Mutating a minibinder against a DUF3291 protein

The target is a DUF3291 domain-containing protein from Candidatus Pelagibacteraceae.

Target sequence: MYISITGLKTLNFLSEVKFWWYAIPSFRAAQKANGNVFCETKIAGNYKHTLTAWKSKNDMLEYIHNKVHAKAMINFRTIATGSTFGFESEKIPSWDEAINLWKKNYKEY

Starting binder sequence: SRMERIVREVRRRFRPLKPILSEILGAILAALAELVRRNPSLSEEAREEALDMLSDLETFFSVVYDRAKEYFVAWLRSQ

Modelled complex:
């Protein structure tokens, strides 16, 4: 099972509005994607975190290349900063574990 | 503090507004959804996508309203 933890930070209200405009359809697409077994979001301050679990890494890679997700990624470059951390696991981490793992592996750009 | 009292009052005023605005938006989206459902020119795929977009709009309002409130509160605290 492949786990993906994302964190994106927006800098102002306009960027936050643009973020959600693209993120909500992308989140819906993840929930419907082949091989997705878990999809949740959590807001921590200005960081928007997504925790997804997939039957395989390949299933997640197919989702990432989905038209809806690709459109979101292009627009996120201009309105947010952040990173994604992924790993193989037999269990889905709790939100506390996921955020800690994401922070530990976060590199400043 | 005086600022925290102001913040609590702003939050108190924002709480009842969200259900009202959501009800108005919900009525508009329900009317649009009915027009989509009754449109004979749409394929099943197009109909489903249009209804998904309307649902996404409702979710979008809910999230953005909450974030707008928090940005306003943060601005107040910085004064």
């Amino acid at each position: 099972m492949y786990i993906s933890i994302t964190g994106l930070k927006t800098l102002n209200f306009l960027s936050e509005v643009k973020f959600w405009w693209y993120a909500i359809p992308s989140f819906r697409a993840a929930q419907k994607a082949n091989g997705n077994v878990f999809c949740e979001t959590k807001i921590a301050g200005n960081y928007k975190h997504t925790l997804t679990a997939w039957k395989s890494k390949n299933d997640m890679l197919e989702y990432i290349h989905n038209k809806v997700h690709a459109k979101a990624m292009i627009n996120f470059r201009t309105i947010a900063t952040g990173s994604t951390f992924g790993f193989e696991s037999e269990k889905i981490p709790s939100w506390d574990e996921a955020i800690n793992l994401w922070k530990k592996n976060y590199k400043e750009y | 503090s005086r600022m925290e009292r102001i913040v609590r009052e702003v939050r108190r005023r924002f709480r009842p507004l969200k259900p009202i605005l959501s009800e108005i938006l919900g009525a508009i989206l329900a009317a649009l959804a009915e027009l989509v459902r009754r449109n004979p020119s749409l394929s099943e795929e197009a109909r489903e996508e249009a209804l998904d977009m309307l649902s996404d709009l409702e979710t979008f309002f809910s999230v953005v309203y909450d974030r707008a409130k928090e940005y306003f509160v943060a601005w107040l605290r910085s004064q």

All structures and binding outcomes here are computed predictions, not measurements.

Step 1 introduces Asp52Lys and Tyr71Val into the reference, the best design so far, which at first is the starting binder. Owing to these mutations, the modelled complex weakens greatly. Both lie on the binder's second helix, where Asp52 forms salt bridges with target Arg28 and Lys32, and Tyr71 rests against target Phe13 while hydrogen bonding to target Glu16 and the Asn12 backbone. The variant cannot be placed reliably, but lysine probably repels the basic pair, and valine lacks tyrosine's reach and hydroxyl.

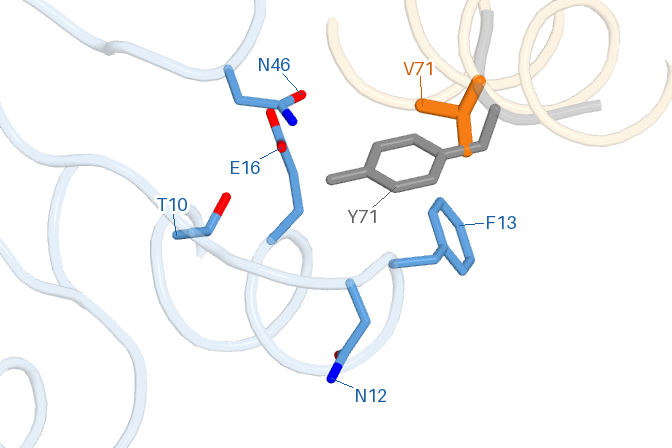
Tyr71Val overlaid on the reference pose near target Asn12, Phe13 and Glu16, with the old side chain gray, the new one orange and target residues blue. These views use one predicted model apiece and draw its polar contacts as dashes; the text follows the consensus of the predictions, so the two can differ.

Engineered into the reference in step 2, Glu49Ile and Tyr71Phe greatly loosen predicted binding. Phenylalanine still touches target Asn12, Phe13 and Glu16 but makes neither hydrogen bond, suggesting that the hydroxyl matters. However, binder position 49 also loses a faint contact with target Arg28, and binder Leu57 leaves target Trp21.

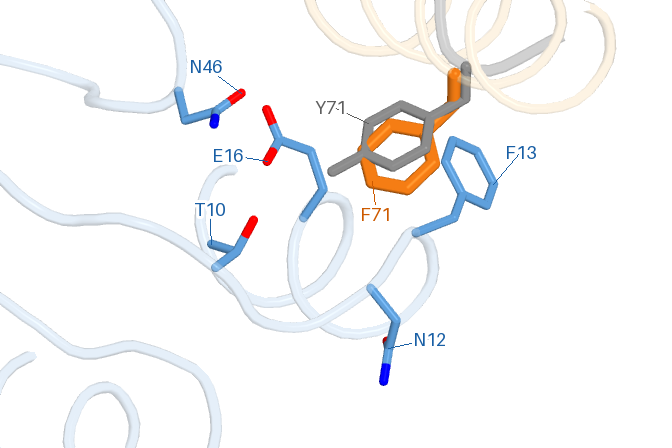
Tyr71Phe beside target Asn12, Phe13 and Glu16.

In step 3, predicted binding strength for the Asp52Tyr and Ala68Ile variant is far lower than for the reference. No dependable structure emerges. Tyrosine cannot replace the salt bridges to target Arg28 and Lys32, and isoleucine may be too bulky where alanine meets target Phe13.

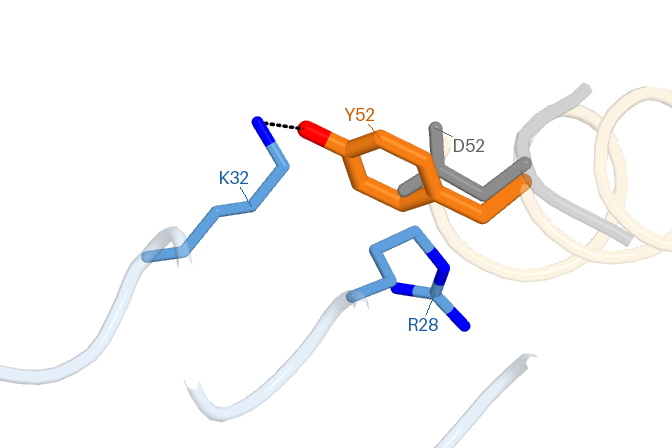
Asp52Tyr beside target Arg28 and Lys32.

Within the binder, the Asp52Gln and Asp56Phe changes of step 4 decrease its computed affinity. Both aspartates pair with target Arg28 in the reference. Glutamine only grazes target Arg28 and Lys32, while phenylalanine lies against target Trp21, Ile24 and Pro25. Binder Ser55 and Thr59 gain hydrogen bonds to the arginine, but these and the new packing apparently cannot replace the charge pairing.

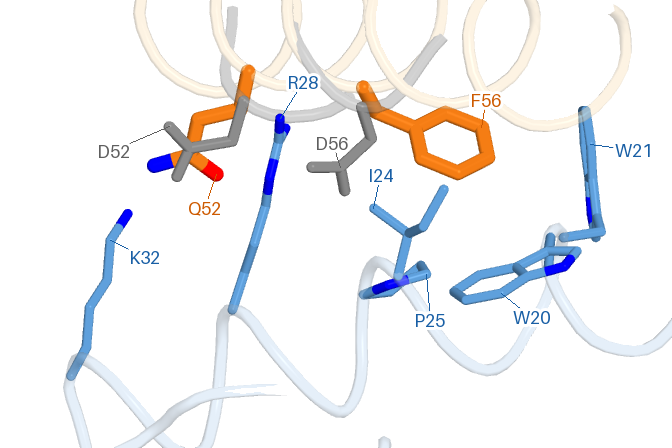
Asp56Phe and Asp52Gln near target Trp21, Ile24, Pro25, Arg28 and Lys32.

Owing to Glu49Pro and Asp56Asn in step 5, the predicted complex weakens. Asparagine keeps contact with target Ile24 but offers target Arg28 a hydrogen bond in place of a salt bridge. That arginine also loses binder Asp52, while gaining a hydrogen bond from binder Thr59. Lost charge pairing is again a likely cause, though proline may also disturb the helix.

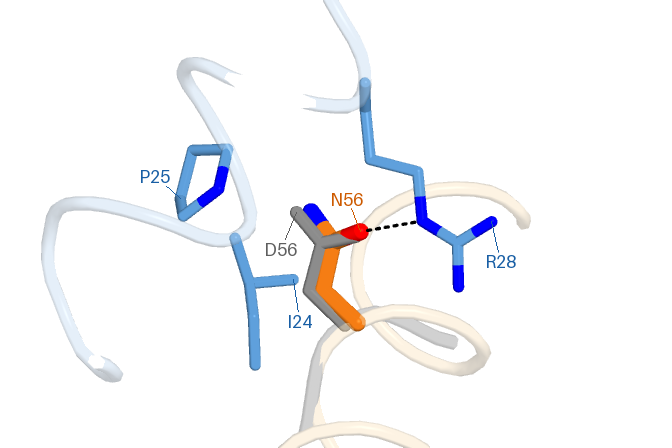
Asp56Asn beside target Ile24, Pro25 and Arg28.

Built into the reference in step 6, Asp52Glu and Arg67Val loosen modelled binding. Glutamate keeps both salt bridges of binder Asp52, so suspicion falls on position 67, further along the second helix. There arginine pairs with target Glu16, touches target Ile43 and hydrogen bonds to the target Gly45 backbone. Valine merely rests against target Phe13 and Glu16, and binder Tyr71 loses its hydrogen bond to that glutamate.

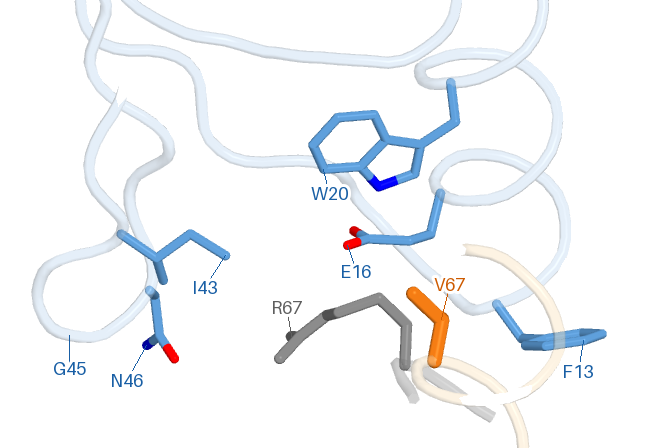
Arg67Val near target Phe13, Glu16, Ile43 and Gly45.

In step 7, computed binding strength for the Thr59Glu and Arg67Leu variant is lower than for the reference. Binder position 59 keeps its contact with target Ile24. Leucine reaches target Phe13, Glu16 and Val17, but this nonpolar contact seems a poor exchange for arginine's salt bridge and hydrogen bond.

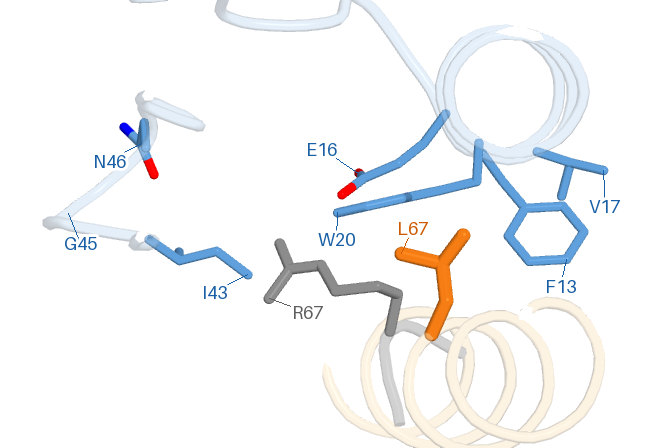
Arg67Leu near target Phe13, Glu16, Val17 and Ile43.

The Thr59Val and Ala68Glu changes of step 8 sharply decrease the binder's expected affinity. The bound arrangement is uncertain. Valine resembles threonine in shape and should suit target Ile24, so the likelier problem is a larger, charged residue replacing alanine against target Phe13.

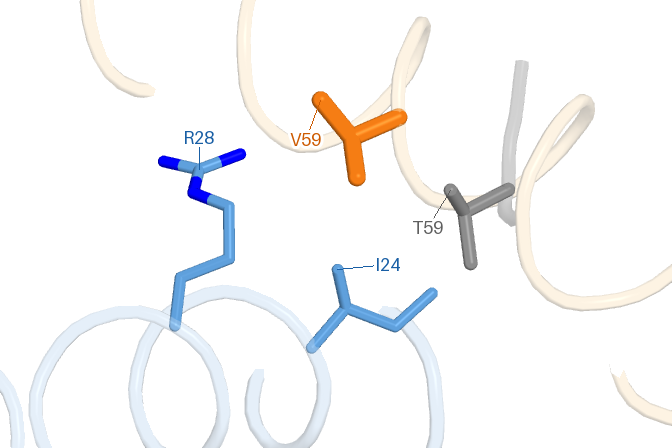
Thr59Val beside target Ile24 and Arg28.

With Glu49Leu and Phe60Met in step 9, the modelled complex weakens greatly. Binder Glu49 is peripheral, whereas Phe60 sits centrally among target Val17, Trp20, Trp21 and Ile24. Flexible methionine may fill this hydrophobic patch less well than a flat ring, though there is no trustworthy structure to show it.

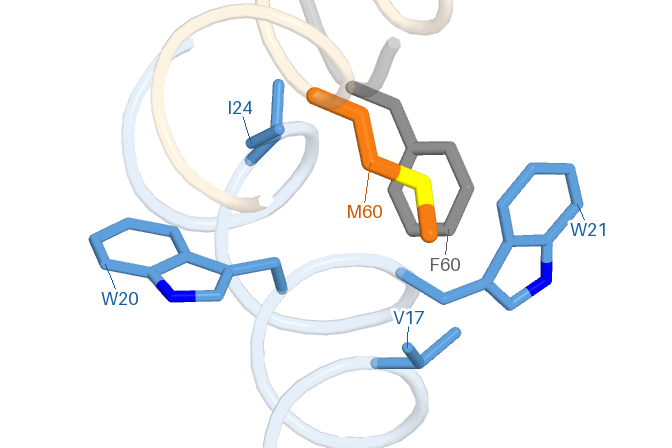
Phe60Met among target Val17, Trp20, Trp21 and Ile24.

Engineered into the reference in step 10, Leu57Ala and Ala68Val loosen predicted binding. Shortening the leucine removes its contact with target Trp21. Valine still meets target Phe13, but binder Tyr71 no longer rests against target Asn12. Either lost hydrophobic contact or crowding near the tyrosine could be responsible.

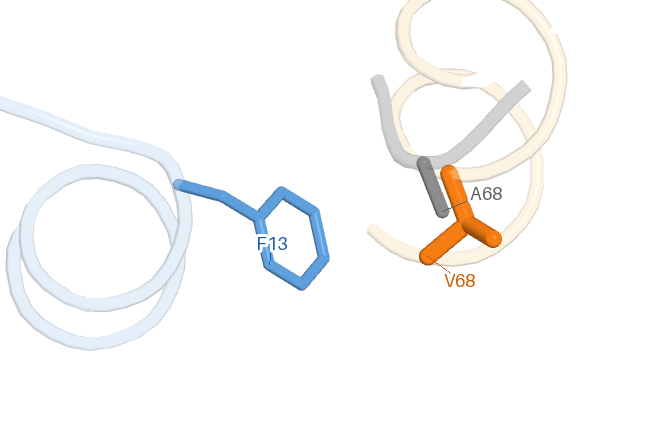
Ala68Val beside target Phe13.

In step 11, predicted binding strength for the Glu48Val and Arg67Met variant is far lower than for the reference. Its contacts cannot be assigned with confidence. Each mutation removes a charge that complements the target, since binder Glu48 brushes target Lys32 and binder Arg67 pairs with target Glu16, so both may contribute.

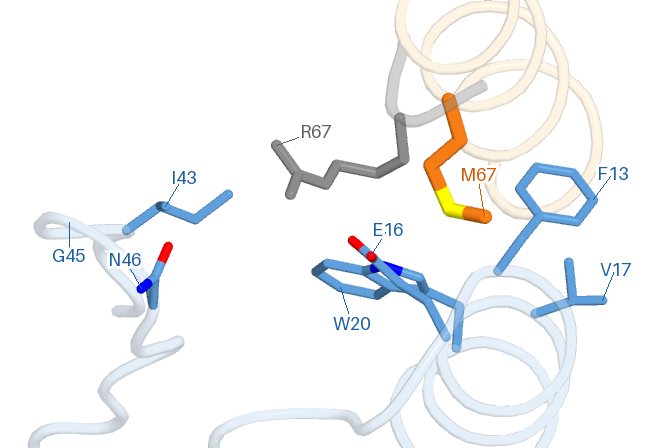
Arg67Met near target Phe13, Glu16, Ile43 and Gly45.

Within the binder, the Thr59Trp and Tyr71Arg changes of step 12 greatly decrease its computed affinity. The variant finds no convincing position. Tryptophan may crowd target Ile24, and arginine, although opposite in charge to target Glu16, may not reproduce the tyrosine's fit against target Asn12 and Phe13.

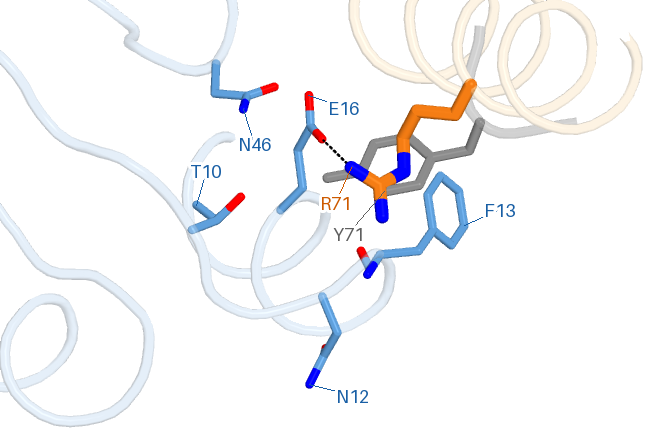
Tyr71Arg beside target Asn12, Phe13 and Glu16.

Owing to Thr59Trp and Tyr71Asn in step 13, the predicted complex weakens greatly, and its geometry is again unresolved. Asparagine can hydrogen bond but is much shorter than tyrosine. Because both tryptophan variants also lose binder Tyr71, neither shows whether bulk at position 59 is harmful by itself.

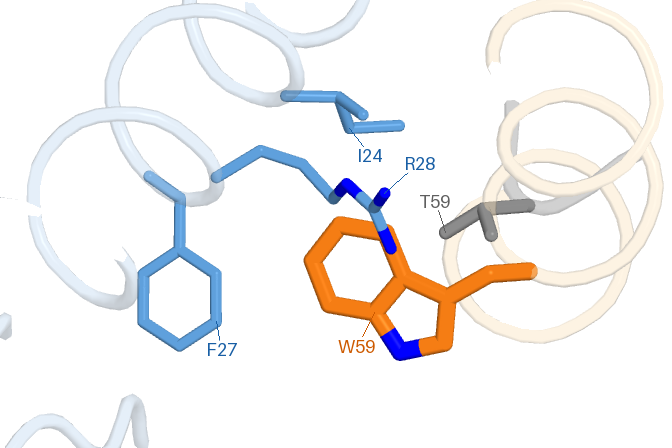
Thr59Trp beside target Ile24, Phe27 and Arg28.

Introduced into the reference in step 14, Pro19Ala and Ser55Asp tighten predicted binding. Neither position contacts the target steadily before or after, and binder Asp56 even loses its packing against target Arg28, so the contacts do not explain the gain. Alanine may steady the first helix by restoring the backbone hydrogen bond donor that proline lacks, while aspartate adds negative charge to the second helix, which faces target Arg28. Both mutations are carried forward in the new reference.

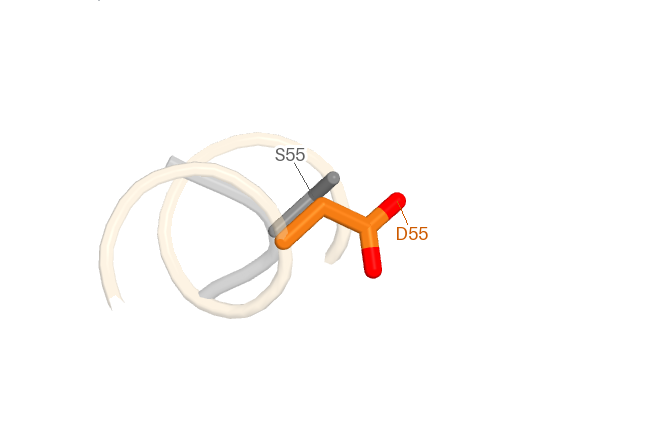
Ser55Asp, with no target residue close enough to be drawn.

In step 15, computed binding strength for the Pro16Ala and Met53Ala variant is higher than for this new reference. Again, neither position has a lasting target contact in either form. Replacing another proline in the first helix may favor the bound fold, but its effect cannot be separated from that of Met53Ala in the second. Both are kept, and this variant becomes the reference.

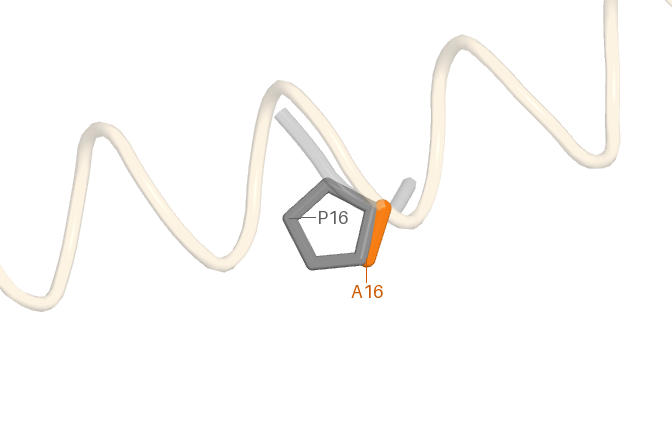
Pro16Ala, with no target residue near enough to show.

The Asp55Val and Arg67His changes of step 16 sharply decrease the binder's expected affinity. In the reference, binder Asp55 lightly touches target Arg28, and binder Arg67 pairs with target Glu16 despite the like charge of target Lys48 nearby. The variant has no reliable placement, but the shorter, mostly neutral histidine probably loses that salt bridge, while valine removes a potentially useful charge.

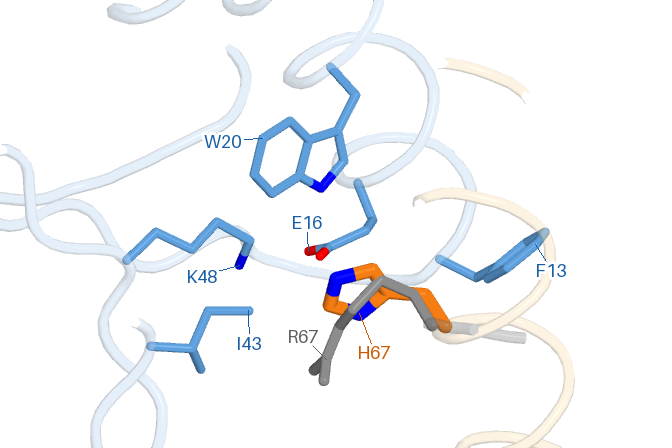
Arg67His near target Glu16, Ile43 and Lys48.

With Leu35Arg and Tyr65Ala in step 17, the modelled complex stays about as strong as before. These positions, on the first and second helix respectively, make no steady target contact before or after, which may explain their tolerance. Binder Val64 loses contact with target Trp20 without an evident net cost. The reference is unchanged.

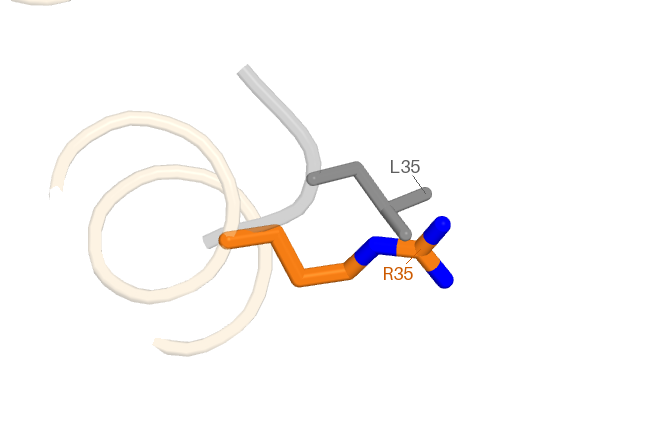
Leu35Arg, with no target residue within drawing distance.

The best design overall comes from step 15 and carries Pro16Ala, Pro19Ala, Met53Ala and Ser55Asp. It is predicted to bind far better than the starting binder, with a confidently modelled interface.

Final binder sequence: SRMERIVREVRRRFRALKAILSEILGAILAALAELVRRNPSLSEEAREEALDALDDLETFFSVVYDRAKEYFVAWLRSQ

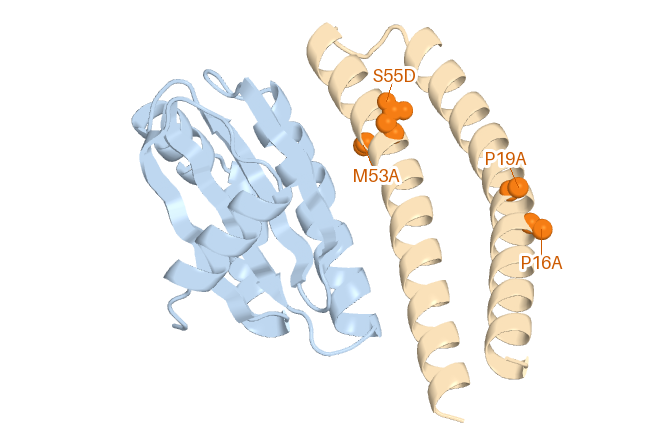
The final complex, with the target pale blue, the binder pale orange and the side chains that differ from the start as orange spheres.

Against this target, the predictions favor a binder helix with a hydrophobic center between two polar ends. At the center, aromatic Phe60 and its neighbors Leu57, Thr59, Val63 and Val64 cover target Val17, Trp20, Trp21 and Ile24. At one end, acidic side chains at binder positions 48, 52 and 56 pair with target Arg28 and Lys32. At the other, the long, positive binder Arg67 and the hydroxyl-bearing ring of Tyr71 engage target Glu16, while the small binder Ala68 fits against target Phe13.

The predictions disfavor neutralizing or reversing those charges, replacing Phe60 or Tyr71, shortening Leu57 and enlarging Ala68, although every mutation is made in a pair and individual effects remain inferences. They favor keeping this binding face and changing positions outside its steady contacts, with alanine replacing the first helix's Pro16 and Pro19, alanine at position 53 and an added acid at position 55.